Designing a nanobody against an ATP synthase delta/epsilon domain

An aspartate on one strand of the target offered a negative charge next to a largely hydrophobic patch. The target was the ATP synthase F1 complex delta/epsilon subunit N-terminal domain-containing protein from unclassified Candidatus Bipolaricaulota. All structures here were computed, and each effect came from a model's assessment of the interface, not from a measurement.

Target sequence: MDVRLIAADREVFSGEAKALYARGVEGWFGILPGHAPAAFALEDAPLRVVTDSGERTFQVKAGVVHVRRDGVVILADEVSQGA

Starting nanobody: QVQLVESGGGLVQAGGSLRLSCAASGRTSSLYIMGWFRQAQGKEREFVATIILSVDISYYTNSVKGRFTISRDDATNTVYLQMNSLKPEDTAIYYCAAGPKLTIRLLGQPGFYDYWGQGTQVTVSS

The predicted pose of the binder on its target:
Amino acid sequence: MDVRLIAADREVFSGEAKALYARGVEGWFGILPGHAPAAFALEDAPLRVVTDSGERTFQVKAGVVHVRRDGVVILADEVSQGA
Amino acid sequence: QVQLVESGGGLVQAGGSLRLSCAASGRTSSLYIMGWFRQAQGKEREFVATIILSVDISYYTNSVKGRFTISRDDATNTVYLQMNSLKPEDTAIYYCAAGPKLTIRLLGQPGFYDYWGQGTQVTVSS
Repeated sequence: MDVRLIAADREVFSGEAKALYARGVEGWFGILPGHAPAAFALEDAPLRVVTDSGERTFQVKAGVVHVRRDGVVILADEVSQGA
Repeated sequence: QVQLVESGGGLVQAGGSLRLSCAASGRTSSLYIMGWFRQAQGKEREFVATIILSVDISYYTNSVKGRFTISRDDATNTVYLQMNSLKPEDTAIYYCAAGPKLTIRLLGQPGFYDYWGQGTQVTVSS
């Protein structure tokens, strides 16, 4: 599934992923290929992007995940890598 | 260095529809968001809707959700606000706004937007 992570006016990540794991208002959740269209508000917490080449972890503030038929778009106020 | 020109305001009866347009010109490649605010007489300017131009994702204030739709023209930097099922409480001056950044927490804050149109009056009679 195609994933785009956008913070303010920059695209922090763009690529194909096998899974996305994030913390929403109801707890941790995952997005896999074929997930139905939905939107999830995120807590300020790690966002994990699992790719064929490994796992990337981003610290996300004020994020929203938009699952669409053509991919997943994550919009956030702040993103940093690591931790 | 960005100019916003609004059109489509007017007088309409309750339950009716209007479509507002906002055309952006100038250095529009720097724009990331475009949206609409409104100001009723005696009130502060309030957020109505915005669209994130790179991904066509839209956000709305709760009072217009399901009745208003923000969209953009694929060929131009023009944004539309389709207003259906209009109510007298929708009466206001509607302002187009645009900016080069996205901060989700600040989409409702007028100060976050760098560019503004002159406003167009929408009046909904009962």

Numbering runs sequentially along each chain, without an antibody scheme. That aspartate, Asp77, met the binder's CDR3 loop, while CDR2 lay over the target's His66, Arg68, Val73 and Leu75. Every mutation was in the binder, and each mutant was built from and compared with the current lead, initially the starting nanobody.

Methionine in place of Val55 and arginine in place of Tyr59 were predicted to be damaging. In CDR2, Val55 had touched the target's Val73 and Tyr59 had hydrogen-bonded to its His66. The model could not place this mutant reliably, so its new contacts were unknown.

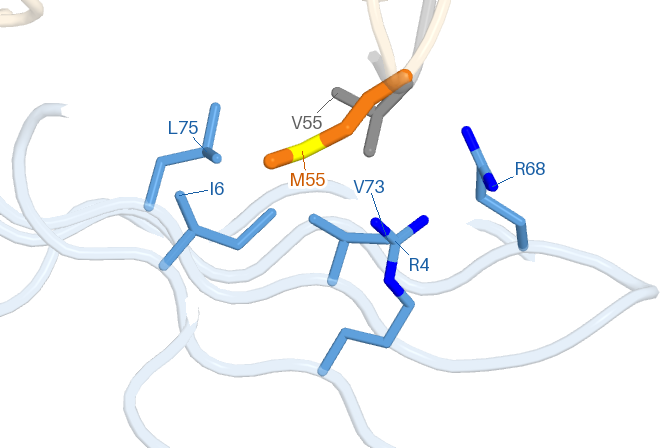
Methionine in place of Val55, overlaid on the earlier pose near Arg68 and Val73, with the old side chain gray, the new orange and the target blue. In every panel, a dashed line is a polar contact in that particular model; a bond that most other predictions lack is treated as absent in the text.

With valine in place of both Leu102 and Ile104, and asparagine in place of Arg105, the next mutant was expected to be a weaker binder. Its pose was uncertain. Shorter side chains may have covered the target's Leu75 poorly, and asparagine could not keep arginine's salt bridges to Asp44 and Asp77.

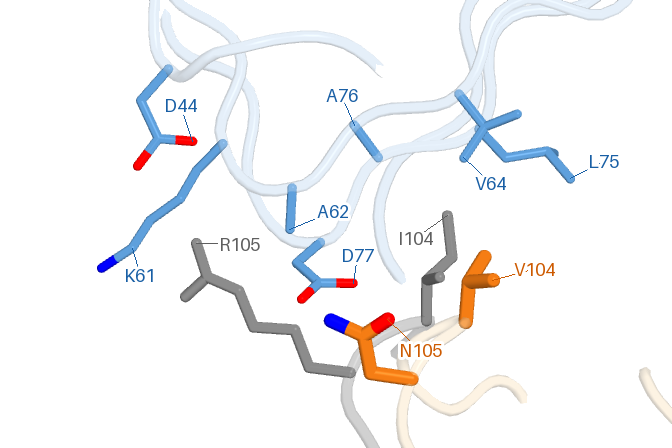
Valine in place of Ile104 and asparagine in place of Arg105, near the target's Leu75 and Asp77.

Histidine in place of Ile57 and tyrosine in place of Thr103 were expected to hurt. No dependable pose emerged. Ile57 had rested against the target's His66, Val73 and Leu75, perhaps too greasy a spot for histidine, and Thr103 against Asp77.

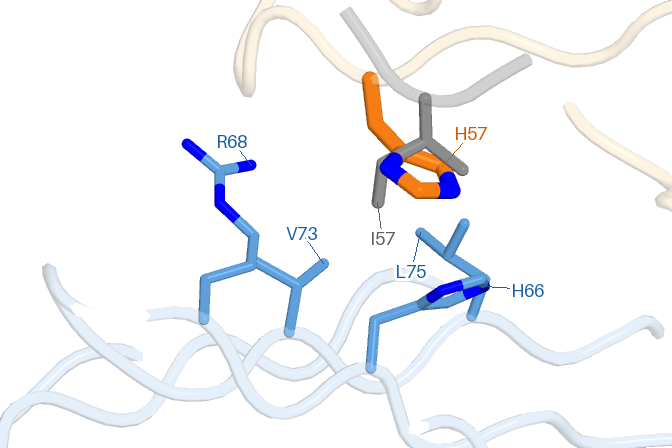
Histidine in place of Ile57, beside the target's His66, Val73 and Leu75.

Arginine in place of both Tyr32 and Lys101, with serine in place of Thr103, was predicted to bind far more tightly. Ser103 hydrogen-bonded to the target's Asp77, which threonine had merely touched. In CDR1, Arg32 only grazed Asp9, where tyrosine had contacted Ile6 and Asp9, and Arg101 made no lasting contact. The new bond was a plausible but unisolated cause, and this became the current lead.

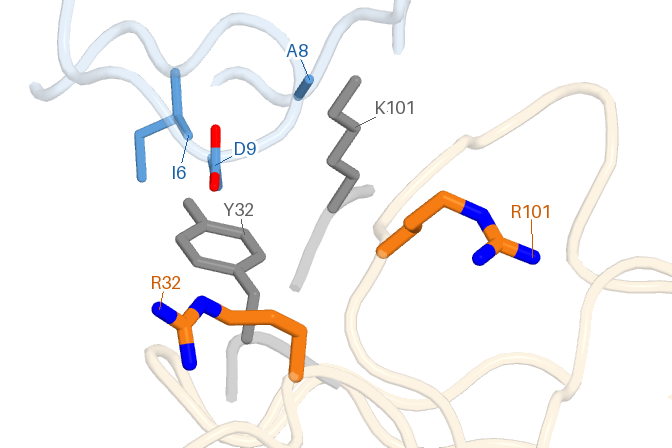
Arginine in place of Tyr32 and Lys101, near the target's Ile6, Ala8 and Asp9.

Tryptophan in place of both Val55 and Ile104, with asparagine in place of Arg105, was much less likely to bind, by the model. The complex was poorly defined. Large rings may have crowded the target's Leu75, and the charge facing Asp77 was gone.

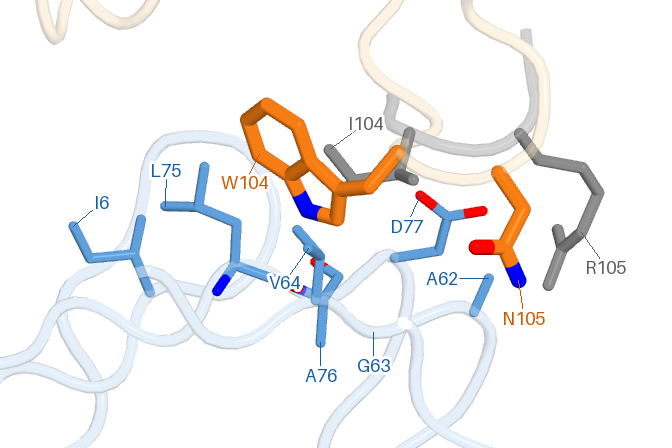
Tryptophan in place of Ile104 and asparagine in place of Arg105, near the target's Leu75 and Asp77.

Leucine in place of Ile52, isoleucine in place of Val55 and alanine in place of Ser103 were predicted to be very damaging. No convincing pose was found. The CDR2 mutations, near the target's Leu75, were conservative, but alanine lacked the hydroxyl that had bonded to Asp77.

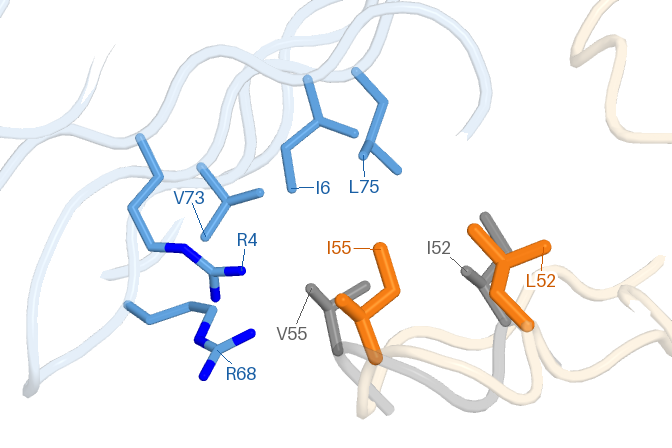
Isoleucine in place of Val55 and leucine in place of Ile52, near the target's Val73 and Leu75.

Asparagine in place of Tyr59, threonine in place of Ser103 and lysine in place of Arg105 were expected to hurt badly. Placement was again unreliable. Lysine kept the charge but lacked arginine's forked end for pairing with the target's Asp77, and asparagine was perhaps too short to reach His66.

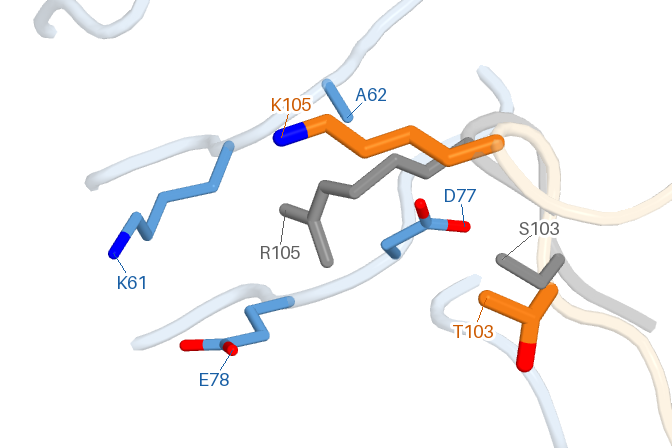
Lysine in place of Arg105 and threonine in place of Ser103, beside the target's Asp77 and Glu78.

A mutant with glycine in place of Arg32, isoleucine in place of Val55 and histidine in place of Ser103 was expected to be a far weaker binder. The model did not settle on a pose. Arg32 had scarcely met the target, so disturbing Ser103's bond to Asp77, or Val55's fit, seemed likelier causes.

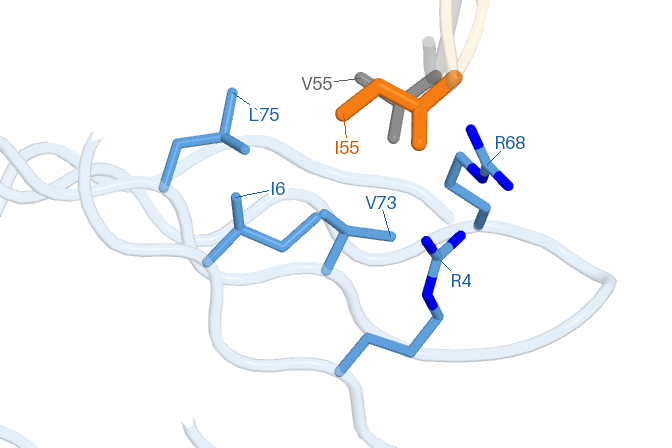
Isoleucine in place of Val55, near the target's Arg68, Val73 and Leu75.

Threonine in place of Ile57, arginine in place of Tyr59 and phenylalanine in place of Leu102 were predicted to be severely damaging. With no trustworthy pose, one could only suspect that a more polar CDR2 suited the target's Val73 and Leu75 poorly, or that phenylalanine crowded Ala8.

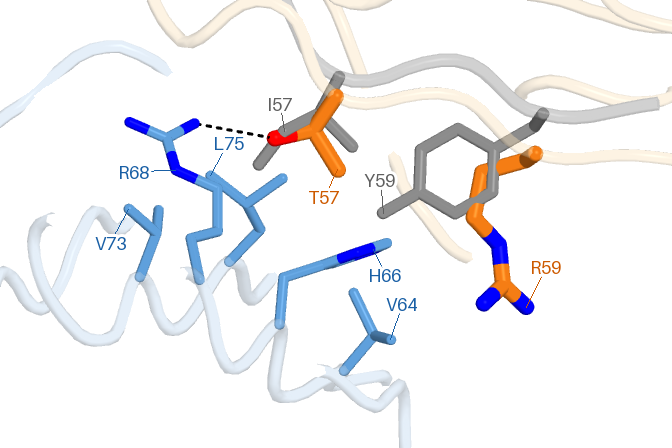
Threonine in place of Ile57 and arginine in place of Tyr59, near the target's His66, Val73 and Leu75.

Serine in place of Arg32, glutamate in place of Tyr59 and asparagine in place of Arg105 made binding much less likely, by the model. The pose was unresolved. Together they removed two positive charges and added a negative one, probably a poor match for the target's Asp9 and Asp77.

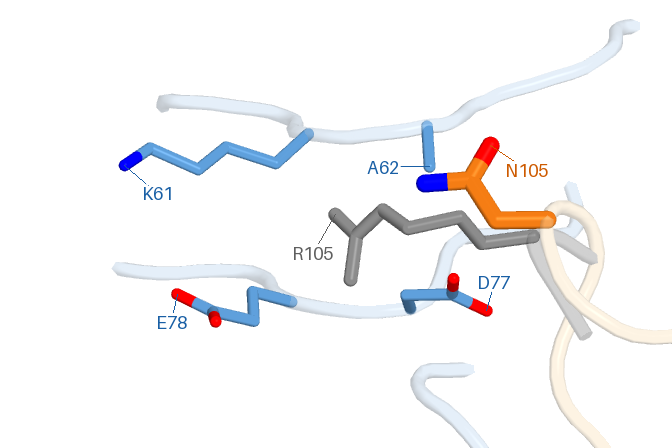
Asparagine in place of Arg105, near the target's Ala62, Asp77 and Glu78.

With valine in place of both Ile52 and Tyr59, and tyrosine in place of Leu102, the nanobody was predicted to bind far more weakly. It had no reliable placement. Val59 could offer no side-chain hydrogen bond to the target's His66, and Tyr102 brought bulk near Ala8.

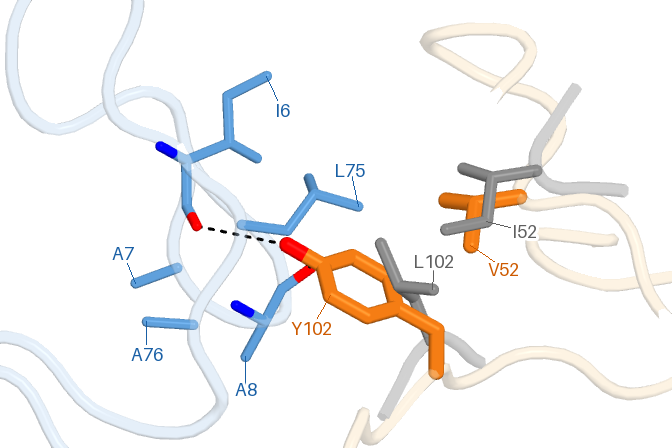
Tyrosine in place of Leu102 and valine in place of Ile52, near the target's Ala8 and Leu75.

Valine in place of Arg32 and tyrosine in place of Ile104 were expected to hurt greatly. Val32 lay against the target's Asp9. Tyr104 kept the backbone bond to Asp77 but contacted Val64 instead of Leu75. Ile57 also lost Leu75, and Arg105 its backbone bond to Asp77, suggesting that the ring had displaced its neighbours.

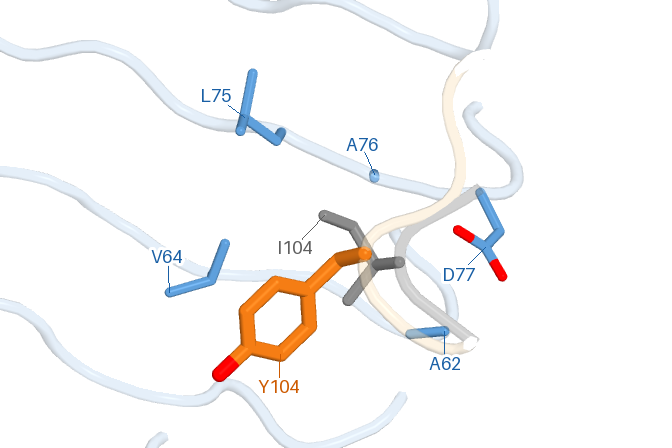
Tyrosine in place of Ile104, among the target's Val64, Leu75 and Asp77.

Valine in place of Ile52 and leucine in place of Pro100 were predicted to be advantageous. Val52 settled against the target's Leu75, which isoleucine had only brushed, while position 100 had no stable contact either way. Val52's earlier poor showing thus probably reflected its companion mutations. This became the current lead, in which Arg32 hydrogen-bonded to the backbone of the target's Ala8.

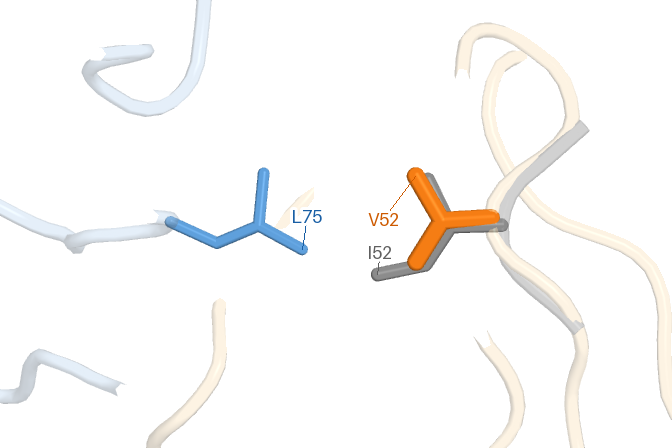
Valine in place of Ile52, beside the target's Leu75.

Leucine in place of both Arg32 and Ile57 was expected to give a much weaker binder. Leu57 kept isoleucine's partners, and Leu32 still touched the target's Asp9 but lost the bond to Ala8. Val55 also left Leu75, and Arg105 lost its backbone bond to Asp77, so the whole fit may have shifted.

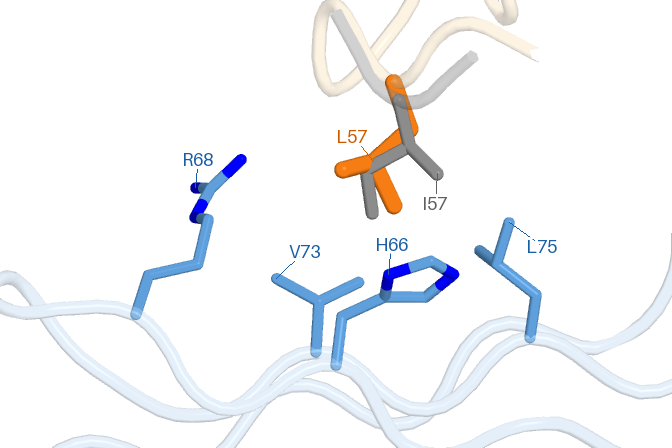
Leucine in place of Ile57, against the target's His66, Val73 and Leu75.

Lysine in place of Arg32 and phenylalanine in place of Ser103 were predicted to be highly damaging. Despite its charge, Lys32 held neither Ala8 nor Asp9 of the target. Phe103 leaned on Asp77 without hydrogen-bonding, so polar links were lost in both loops.

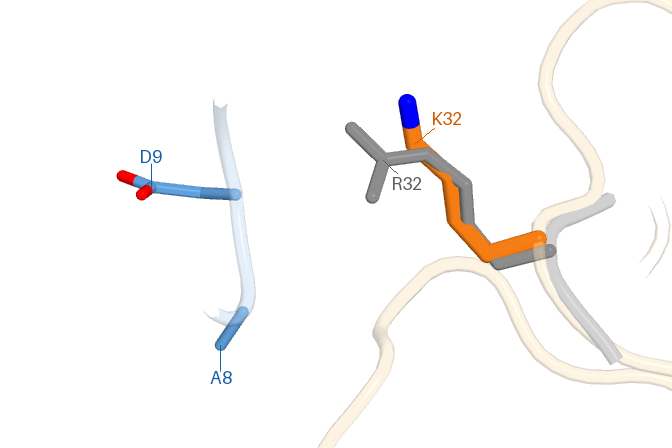
Lysine in place of Arg32, near the target's Ala8 and Asp9.

Arginine in place of Tyr59, methionine in place of Leu102 and aspartate in place of Ser103 left a mutant far less likely to bind, by the model. Its pose was doubtful. Asp103 would plausibly repel the target's Asp77, and the tyrosine that had bonded to His66 was gone.

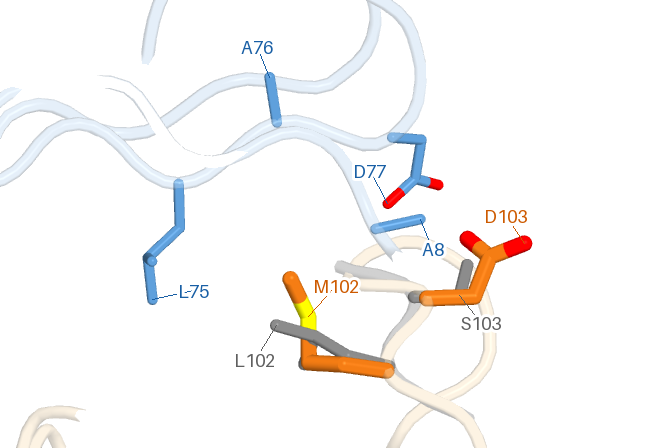
Methionine in place of Leu102 and aspartate in place of Ser103, overlaid on the earlier pose near the target's Ala8 and Asp77.

Proline in place of Ser58, arginine in place of Leu106 and methionine in place of Leu107 were expected to help. None of these positions touched the target consistently, before or after. However, Arg101 now met the target's Ala8, and Leu102 gained a backbone-to-backbone hydrogen bond with Ala8 and contact with Leu75, though Val55 lost Leu75. The effect may have come through loop shape, and this became the current lead.

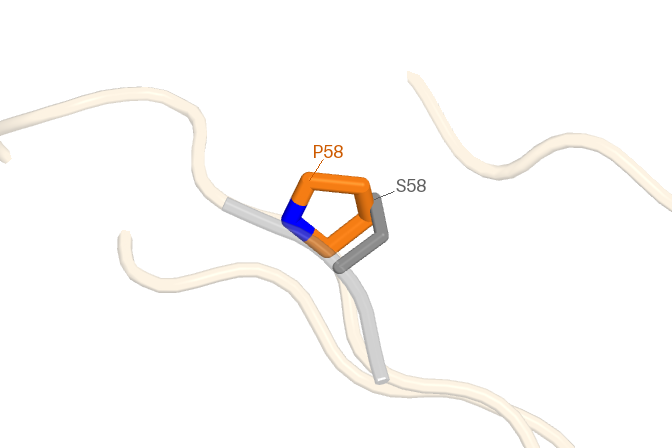
Proline in place of Ser58, with no target residue close enough to be drawn.

Leucine in place of Tyr59 and isoleucine in place of Leu100 were predicted to weaken binding sharply. Leu59 touched the target's Val64, giving up His66 and Leu75, and Ile100 lost a faint contact with Asp9. Elsewhere, Arg32 lost its bond, by then to the Asp9 backbone, Val55 left Val73 and Arg101 left Ala8.

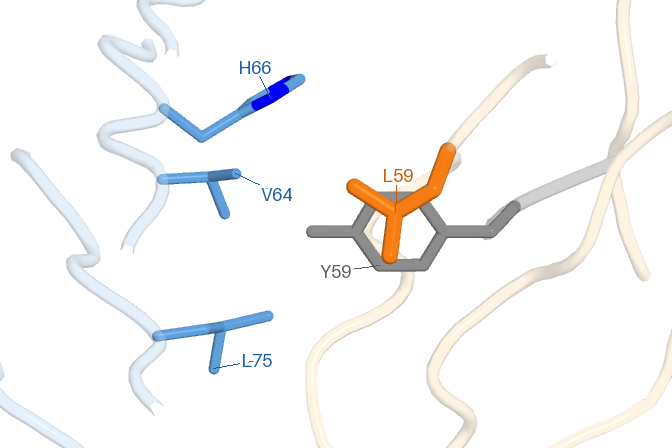
Leucine in place of Tyr59, near the target's Val64, His66 and Leu75.

Phenylalanine in place of both Tyr59 and Arg101, with threonine in place of Ser103, was expected to be a far weaker binder. Phe59 touched the target's Val64 and Leu75 but had no hydroxyl for His66. Phe101 left Ala8, and Thr103 only skimmed Asp77. Arg32 and Leu102 lost their bonds to the target's backbone, and Leu102 left Leu75. New contacts from Val55 to Leu75 and Ile104 to Ala76 apparently could not compensate.

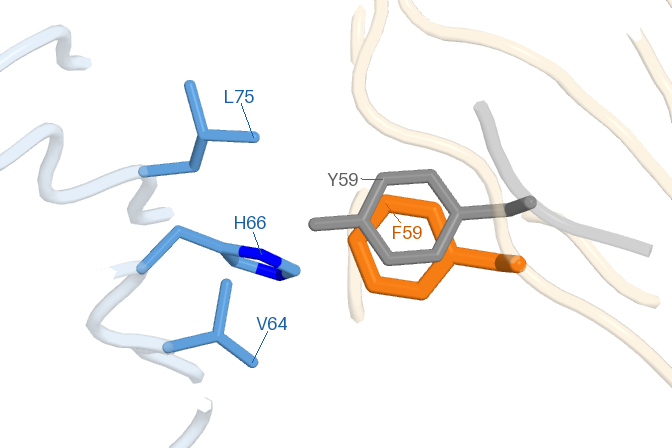
Phenylalanine in place of Tyr59, near the target's Val64, His66 and Leu75.

The best design overall was therefore the lead carrying Arg32, Val52, Pro58, Leu100, Arg101, Ser103, Arg106 and Met107. It had a confidently modelled interface and was predicted to bind far more tightly than the start.

Final nanobody: QVQLVESGGGLVQAGGSLRLSCAASGRTSSLRIMGWFRQAQGKEREFVATIVLSVDIPYYTNSVKGRFTISRDDATNTVYLQMNSLKPEDTAIYYCAAGLRLSIRRMGQPGFYDYWGQGTQVTVSS

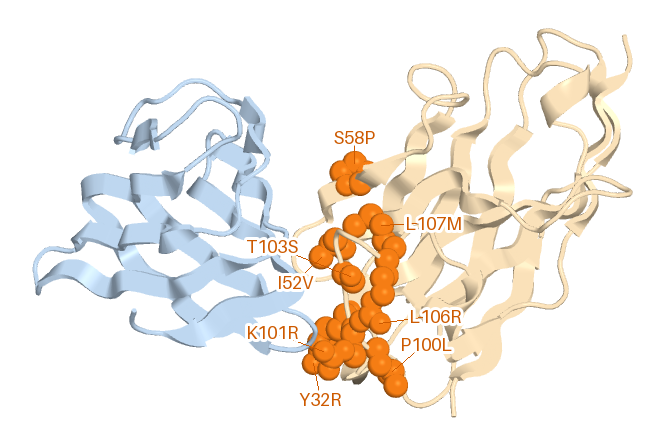
The final complex, with the target pale blue, the binder pale orange and the side chains that differ from the start as orange spheres.

Because mutations always came in groups, the preferences of single positions remained inferences. At the target's Asp77, the predictions favored a small hydrogen-bonding serine at binder position 103, backbone bonds from 104 and 105, and an arginine at 105 that also paired with Glu78. Around the target's Leu75, they favored the aliphatic Val52, Ile57, Leu102 and Ile104, with Val55 beside Val73 and its backbone bonded to Arg68. The target's His66 was best served by tyrosine at 59, with both ring and hydroxyl, and its Ala8–Asp9 loop by Arg32, Arg101 and the backbone of Leu102.

The predictions argued against aromatic bulk at binder positions 102 to 104, polar side chains at 57, an acid facing Asp77, and any tested replacement of Tyr59 or Arg105. They also favored a look just outside the interface, where mutations that never steadily touched the target appeared to improve how the loops met it.